The target is an FMN-binding domain-containing protein from Cetobacterium, possibly a single domain of it, and the binder is a 116-residue nanobody. All structures and outcomes here are computational predictions, judged at the interface rather than measured.

Target: MKKILIFSFLISTLTFSSESIGVGKDDKYGYEIKLKLEKDSNGKIKNIEILEDNTKKSISRKALPKLIAEAKIKNSADIDSIAGATYTSDVFKKALKAALENTK

Starting nanobody: QVQLVESGGGLVQPGGRLRLSCAASGFNLDSVLMQWYRQSPGTERELVAAIIPDDGYIDYGDSVKGRFTISRDNAKTTVYLEMNSLKPEDTATYYCSAYQRKRDYWGRGTQVTVSS

In silico complex, binder last:
Amino acid sequence: MKKILIFSFLISTLTFSSESIGVGKDDKYGYEIKLKLEKDSNGKIKNIEILEDNTKKSISRKALPKLIAEAKIKNSADIDSIAGATYTSDVFKKALKAALENTK
Amino acid sequence: QVQLVESGGGLVQPGGRLRLSCAASGFNLDSVLMQWYRQSPGTERELVAAIIPDDGYIDYGDSVKGRFTISRDNAKTTVYLEMNSLKPEDTATYYCSAYQRKRDYWGRGTQVTVSS
Repeated sequence: MKKILIFSFLISTLTFSSESIGVGKDDKYGYEIKLKLEKDSNGKIKNIEILEDNTKKSISRKALPKLIAEAKIKNSADIDSIAGATYTSDVFKKALKAALENTK
Repeated sequence: QVQLVESGGGLVQPGGRLRLSCAASGFNLDSVLMQWYRQSPGTERELVAAIIPDDGYIDYGDSVKGRFTISRDNAKTTVYLEMNSLKPEDTATYYCSAYQRKRDYWGRGTQVTVSS
């Protein structure tokens, strides 16, 4: 009597999304950010995970959460830089742009 | 129209625990970066924890990693900081912060004191 419910539950709970890796480097100082991008089934940015960050940690710790939030809102790497964090912002945008191109 | 109100601070012994709450009235938590900061007298304000909605980015300050947990309840429009294994150096004023549409918003803070 209850076996049909278990079967239906397993089918309805699976959700799949696409993942990609992006690497951004600055031209001048060798700063690098590597991130993992996850998009939902509608192509919207779902999650951005920072895998490597060799920029200045005191700056990036404050800037990266804001950059991720702005990227998710715009669903794009074409976001404004964070004040006081121009290099971190540029490297993040390059990394995200690369990741977005890799999900094609 | 927006407001951040922290609560749950107090005096606790070393090794103790506290749970801070931040009521984030007027914010759309689906698109708001929520953070906890702390500041001791004579020091700069430091990041403790950050959370983005939809299983987004979570980060912790190095000195609290593994002891503190940030979480949120969207139905109550509230963000929490669970603080375990508290140490005297965790003594500070703790501030809730929201970042939305390129603006920072701050609560008034709640005092946490860890002392024998």

Residues are numbered sequentially along each chain, not by an antibody scheme. The nanobody sits against a target helix. Its L33 (CDR1) rests on target P65 and K66, I52 (CDR2) on I68 and A69, Y57 (CDR2) on P65 and I68, and Y99 (CDR3) on K66 and E70. Framework L47 lies against target R61. Binder D62, K102 and D104 form salt bridges with target R61, D80 and K66, respectively. Each round modifies the incumbent, the best design so far.

## Round 1

Variant S31→A, D55→N, Y99→N: predicted binding is looser than the incumbent's. No reliable pose emerges. Of the three binder residues, only Y99 had substantial contact, so losing its ring from target K66 and E70 is a plausible cause, though not an isolated one.

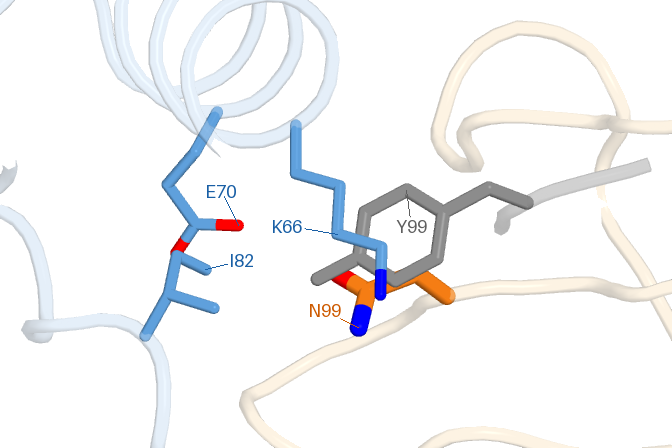
Y99→N near target K66, E70 and I82, with the old side chain gray, the new one orange and target residues blue. Only one of the repeated predictions is pictured each time, with dashes for its possible hydrogen bonds; the text counts only contacts that most of the models share.

## Round 2

Swap in L33→I, D55→Y and Y57→F, and the predicted result is a weaker binder. Its placement is uncertain. Binder L33 and Y57 both lay against target P65, and altering one's branching while removing the other's hydroxyl may disturb that fit. The bulky tyrosine at 55 could also contribute.

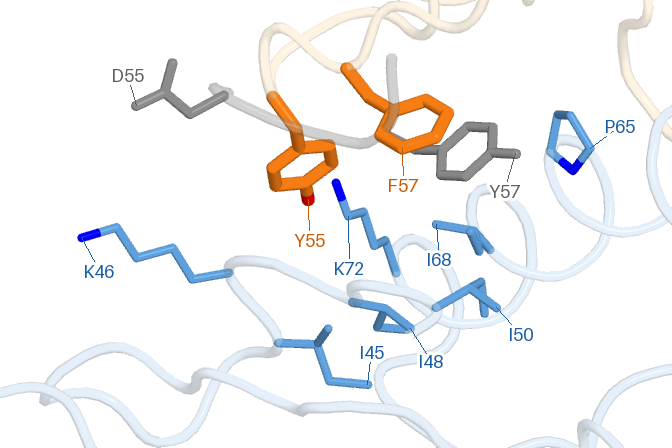
Y57→F and D55→Y near target K46, I48, P65, I68 and K72.

## Round 3

Relative to the incumbent, S31→R with Y99→M is predicted to bind worse. The complex cannot be modelled with confidence. Flexible methionine may be a poor substitute for a flat ring, and arginine brings positive charge near target K72.

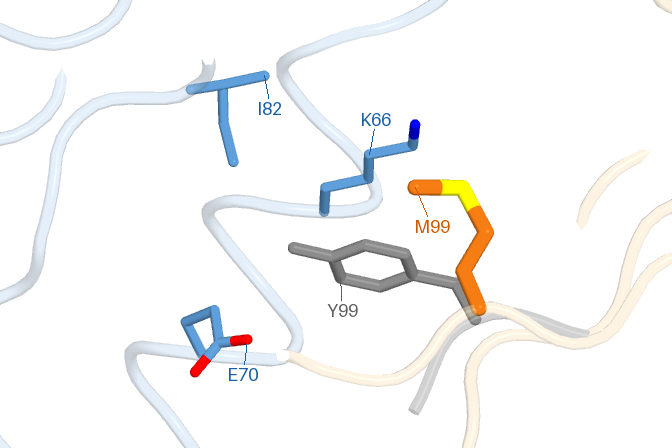
Y99→M laid onto the earlier pose, with target K66, E70 and I82.

## Round 4

Variant M34→I, D104→E: predicted binding is far tighter, and this becomes the incumbent. Binder residue 34 has no steady target contact before or after, while E104 keeps the salt bridge to target K66. Binder S31 now settles against target I73, and D55 against N47 and K72. Glutamate's extra reach may ease the pairing, or isoleucine may adjust CDR1 from within; their effects cannot be separated.

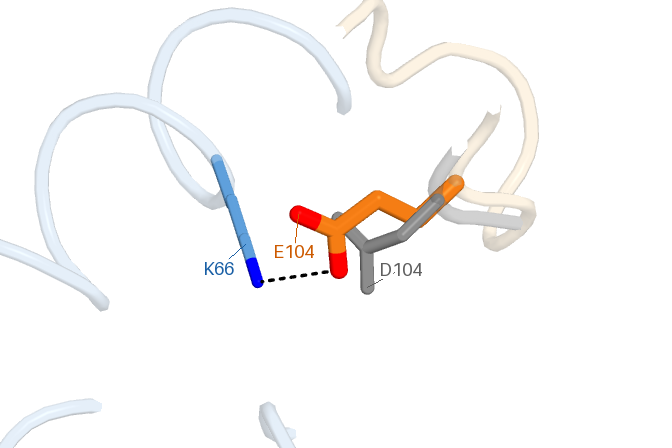
D104→E beside target K66.

## Round 5

Swap in D54→G, R101→P and E104→M, and predicted binding is much weaker. No dependable pose remains. Methionine cannot replace binder E104's salt bridge to target K66. Binder D54 and R101 only grazed the target, but glycine and proline could reshape their loops.

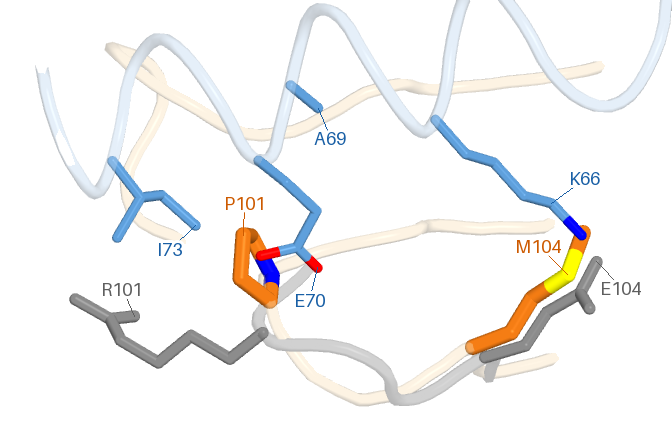
E104→M and R101→P laid onto the earlier pose, with target K66, A69, E70 and I73.

## Round 6

Relative to the incumbent, S31→N with V32→L is expected to bind worse. Binder N31 reaches target K72 as well as I73, L32 makes no steady contact, and R101 gains a backbone hydrogen bond to target E70. However, binder I52 leaves target I68 and D55 leaves N47, so CDR2's losses may outweigh the gains.

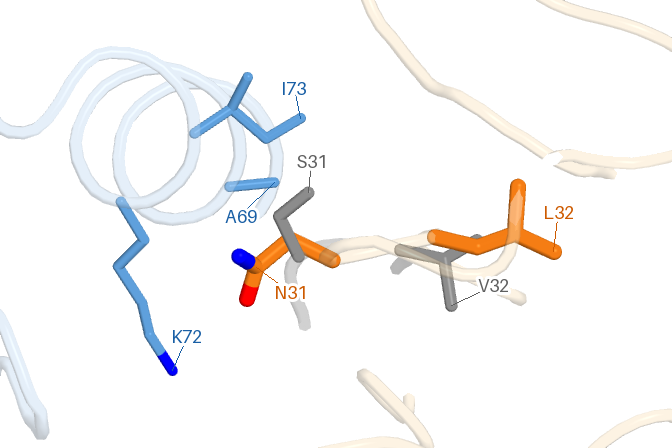
S31→N and V32→L near target A69, K72 and I73.

## Round 7

Variant S31→I: computed binding is far looser. Isoleucine lies against target I73 just as serine did, so the contacts do not explain the drop. A branched, nonpolar side chain may suit this spot beside target K72 poorly.

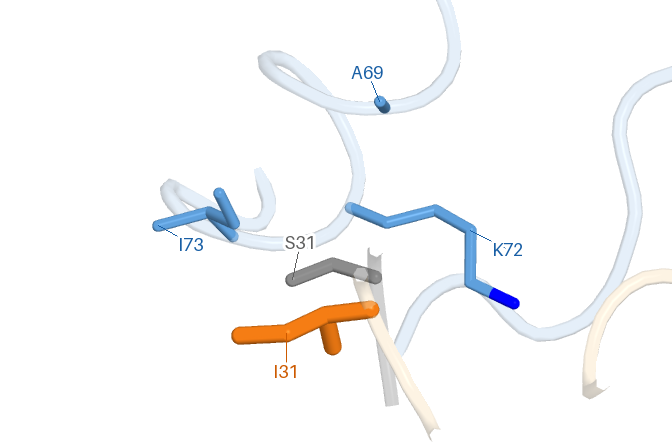
S31→I near target A69, K72 and I73.

## Round 8

Swap in Y57→W, and the model gives a much weaker binder. Tryptophan keeps the contacts with target P65 and I68 and adds a hydrogen bond to the backbone of target I48, but binder D55 loses target K72. The larger ring may displace the neighboring part of CDR2.

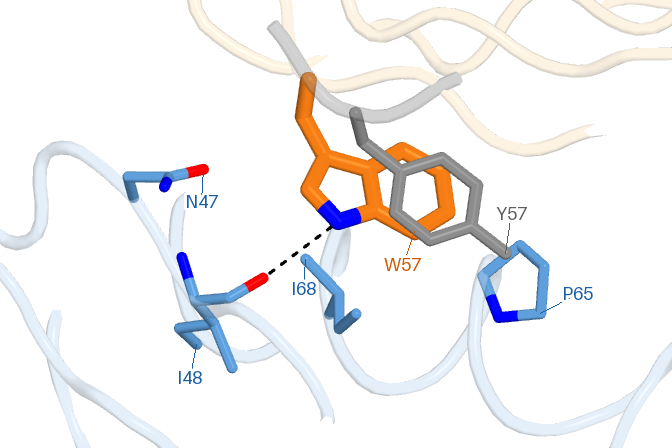
Y57→W among target N47, I48, P65 and I68.

## Round 9

Relative to the incumbent, Y99→R with K102→L is predicted to bind far worse. The pose is unresolved. In the incumbent, binder Y99 hydrogen-bonds to target E70 and K102 pairs with target D80. Leucine gives up that charge pair, and arginine may be repelled by target K66.

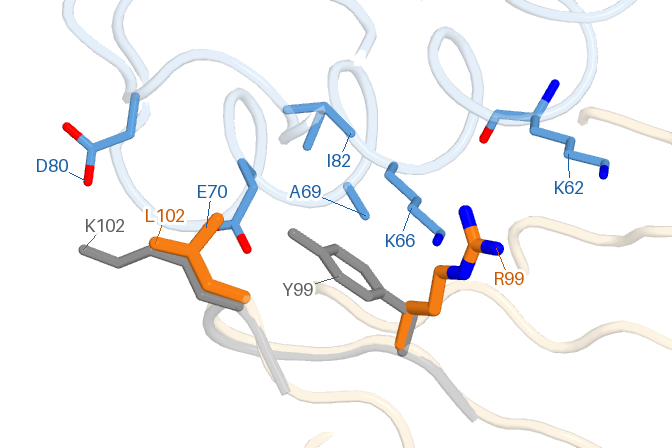
Y99→R and K102→L laid onto the earlier pose, with target K66, E70, D80 and I82.

## Round 10

Variant D59→Y, Y99→E: modelled binding is far looser. Again no placement is trustworthy. Binder D59 in CDR2 had a salt bridge to target R61, which tyrosine cannot make, and glutamate at 99 trades the ring for a negative charge near target E70.

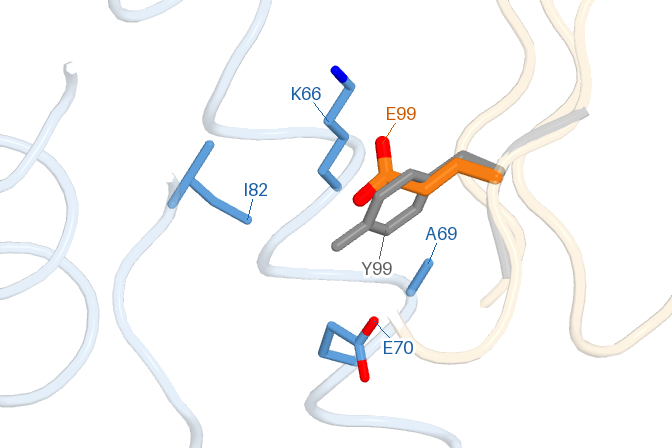
Y99→E laid onto the earlier pose, with target K66, A69, E70 and I82.

## Round 11

Swap in S31→N alone, and the predicted result is a stronger binder, the new incumbent. Binder N31 touches target K72 and I73, and I52 gains target P65. Asparagine apparently extends serine's reach while staying polar. The contrast with round 6 points to V32→L as the liability in that background.

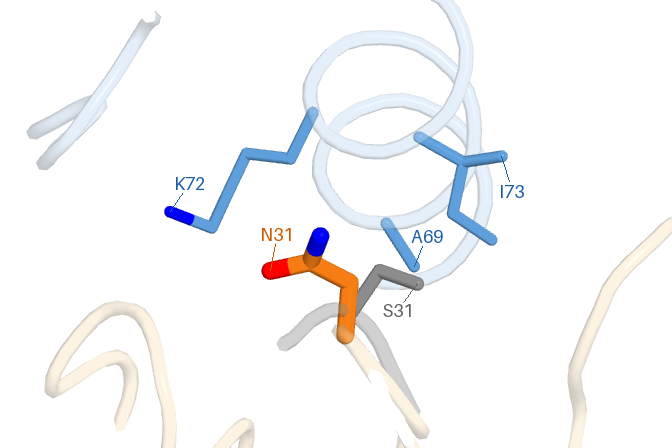
S31→N near target A69, K72 and I73.

## Round 12

Relative to the incumbent, the variant with D30→P, Y99→V and R101→S is expected to bind far worse. It yields no credible pose. Valine lacks binder Y99's ring and hydroxyl, serine is probably too short to replace R101 against target I73, and proline may constrain CDR1.

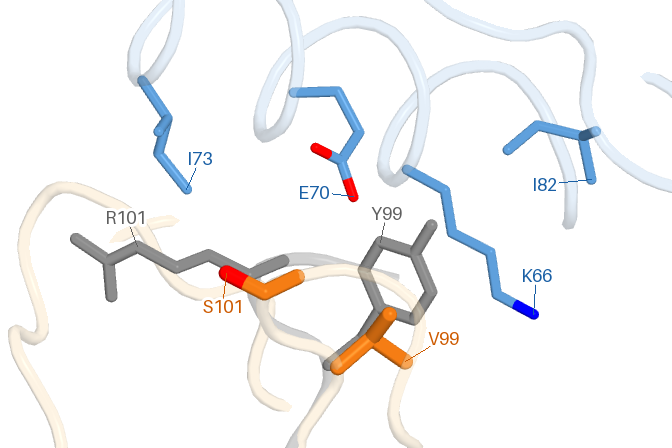
Y99→V and R101→S laid onto the earlier pose, with target K66, E70, I73 and I82.

## Round 13

Variant D30→N, V32→L, L33→V: computed binding is tighter, and all three carry forward. Binder N30 still only brushes target I73, L32 has no steady contact, and V33 keeps target P65 but releases K66. Binder N31 gains target A69, Y37 meets target K62, and Q35 hydrogen-bonds to that lysine's backbone. Binder I52 loses target I68 and A69, and D55 loses a backbone hydrogen bond to N47. The smaller valine may let the nanobody reseat, though no single change is isolated.

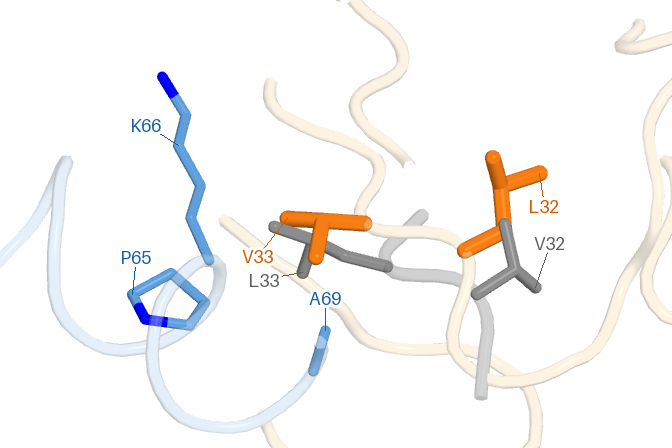
L33→V and V32→L near target P65, K66 and A69.

## Round 14

Swap in K102→L, and predicted binding is weaker. Leucine keeps the backbone hydrogen bond to target E70 and lies against E70 and D80, but the D80 salt bridge is gone. Binder Y99 gains target I82 while N31 loses K72. Nonpolar contact seems a poor trade for charge beside these acidic residues.

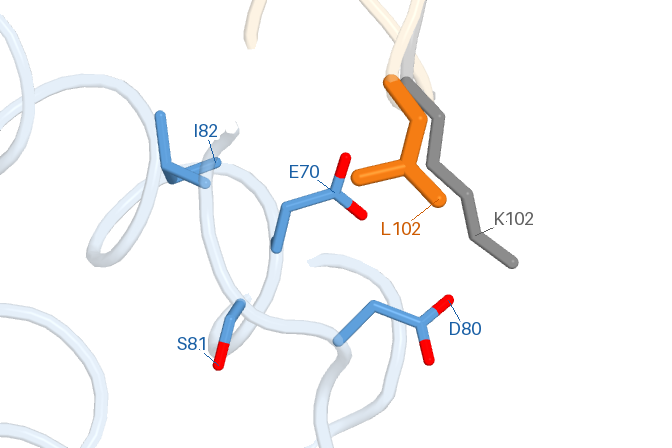
K102→L near target E70, D80, S81 and I82.

## Round 15

Relative to the incumbent, A50→P with Y57→L is predicted to bind far worse. Binder P50 makes fuller contact with target P65, but L57 only skims P65 and I68. The missing aromatic surface may be responsible, and proline could also strain the binder's strand.

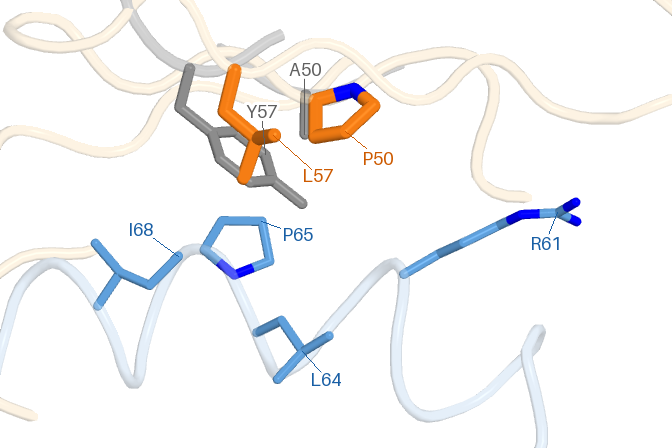
Y57→L and A50→P near target R61, L64, P65 and I68.

## Round 16

Variant V33→L, D55→N: modelled binding is far looser. Binder L33 regains target K66, while N55 touches target K72 without D55's salt bridge. Round 13's new contacts with target K62 and A69 vanish, consistent with residue 33's size setting the fit. New hydrogen bonds (binder N31 to target K72, binder Y60's backbone to target R61) and I52's return to A69 apparently fail to compensate.

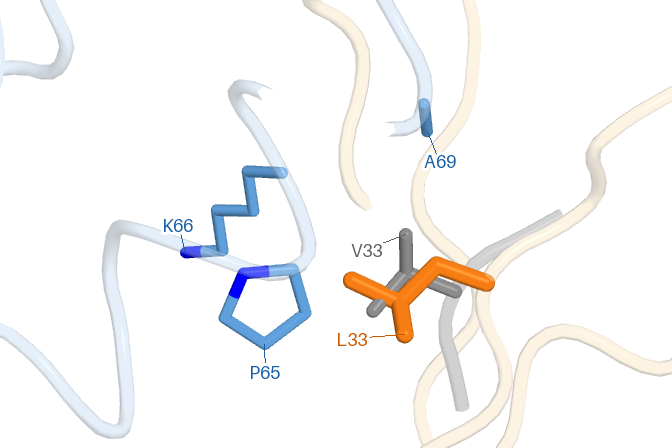
V33→L near target P65, K66 and A69.

## Round 17

Swap in Y57→W and D59→I, and the model gives a much weaker binder. The nanobody adopts a different pose, with W57 on target K66 and A69 and I59 on target E70 and I73. Enlarging the ring while removing the salt bridge to target R61 may destabilize the original arrangement.

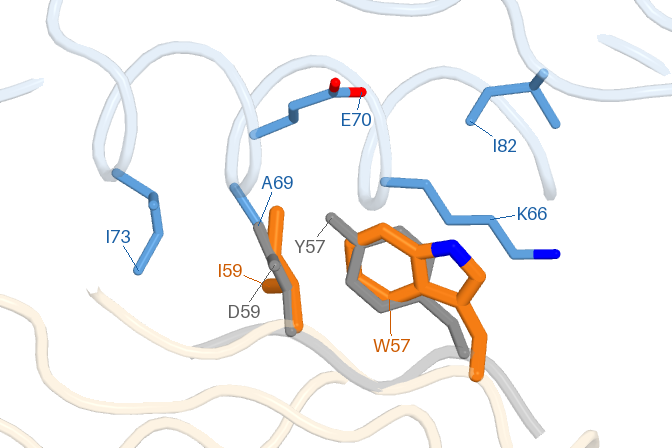
Y57→W and D59→I with the old binder laid onto the new pose, near target K66, A69, E70, I73 and I82.

## The resulting design

The best design comes from round 13 and carries D30→N, S31→N, V32→L, L33→V, M34→I and D104→E. Its interface is confidently modelled, and it is predicted to bind far better than the start.

Final nanobody: QVQLVESGGGLVQPGGRLRLSCAASGFNLNNLVIQWYRQSPGTERELVAAIIPDDGYIDYGDSVKGRFTISRDNAKTTVYLEMNSLKPEDTATYYCSAYQRKREYWGRGTQVTVSS

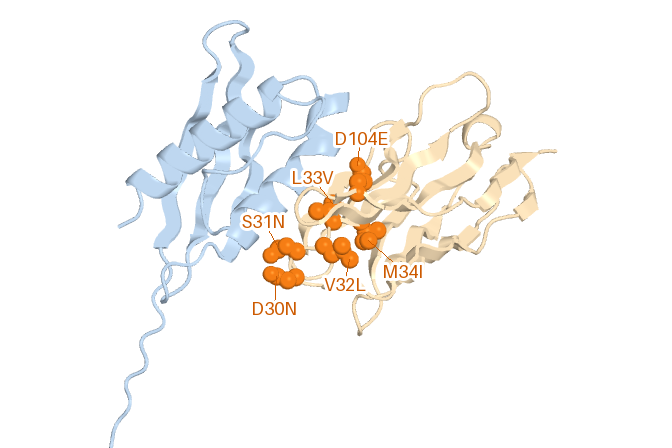
The final complex, target pale blue and binder pale orange, with side chains that differ from the start as orange spheres.

## What this target wants

The predictions favor a close fit along the target helix from R61 to I73, with nonpolar contact in the middle and matched charges around it. Target P65 takes binder V33, I52 and Y57, with tyrosine preferred to tryptophan at 57. Beside target K72 and I73, binder position 31 favors asparagine over serine, and serine over isoleucine. Binder Y99 spans target K66 and E70; every variant replacing it lacks a reliable pose, though each also carries other changes.

The favored charge pairs are binder D59 and D62 with target R61, D55 with K72, E104 with K66, and K102 with D80. Only the last is tested by a lone change.

The predictions argue against removing those charges, replacing either tyrosine, or adding hydrophobic bulk simply to gain contact. They also favor judging neighboring changes together: V32→L appears costly beside L33, yet belongs to the best design alongside N30 and V33.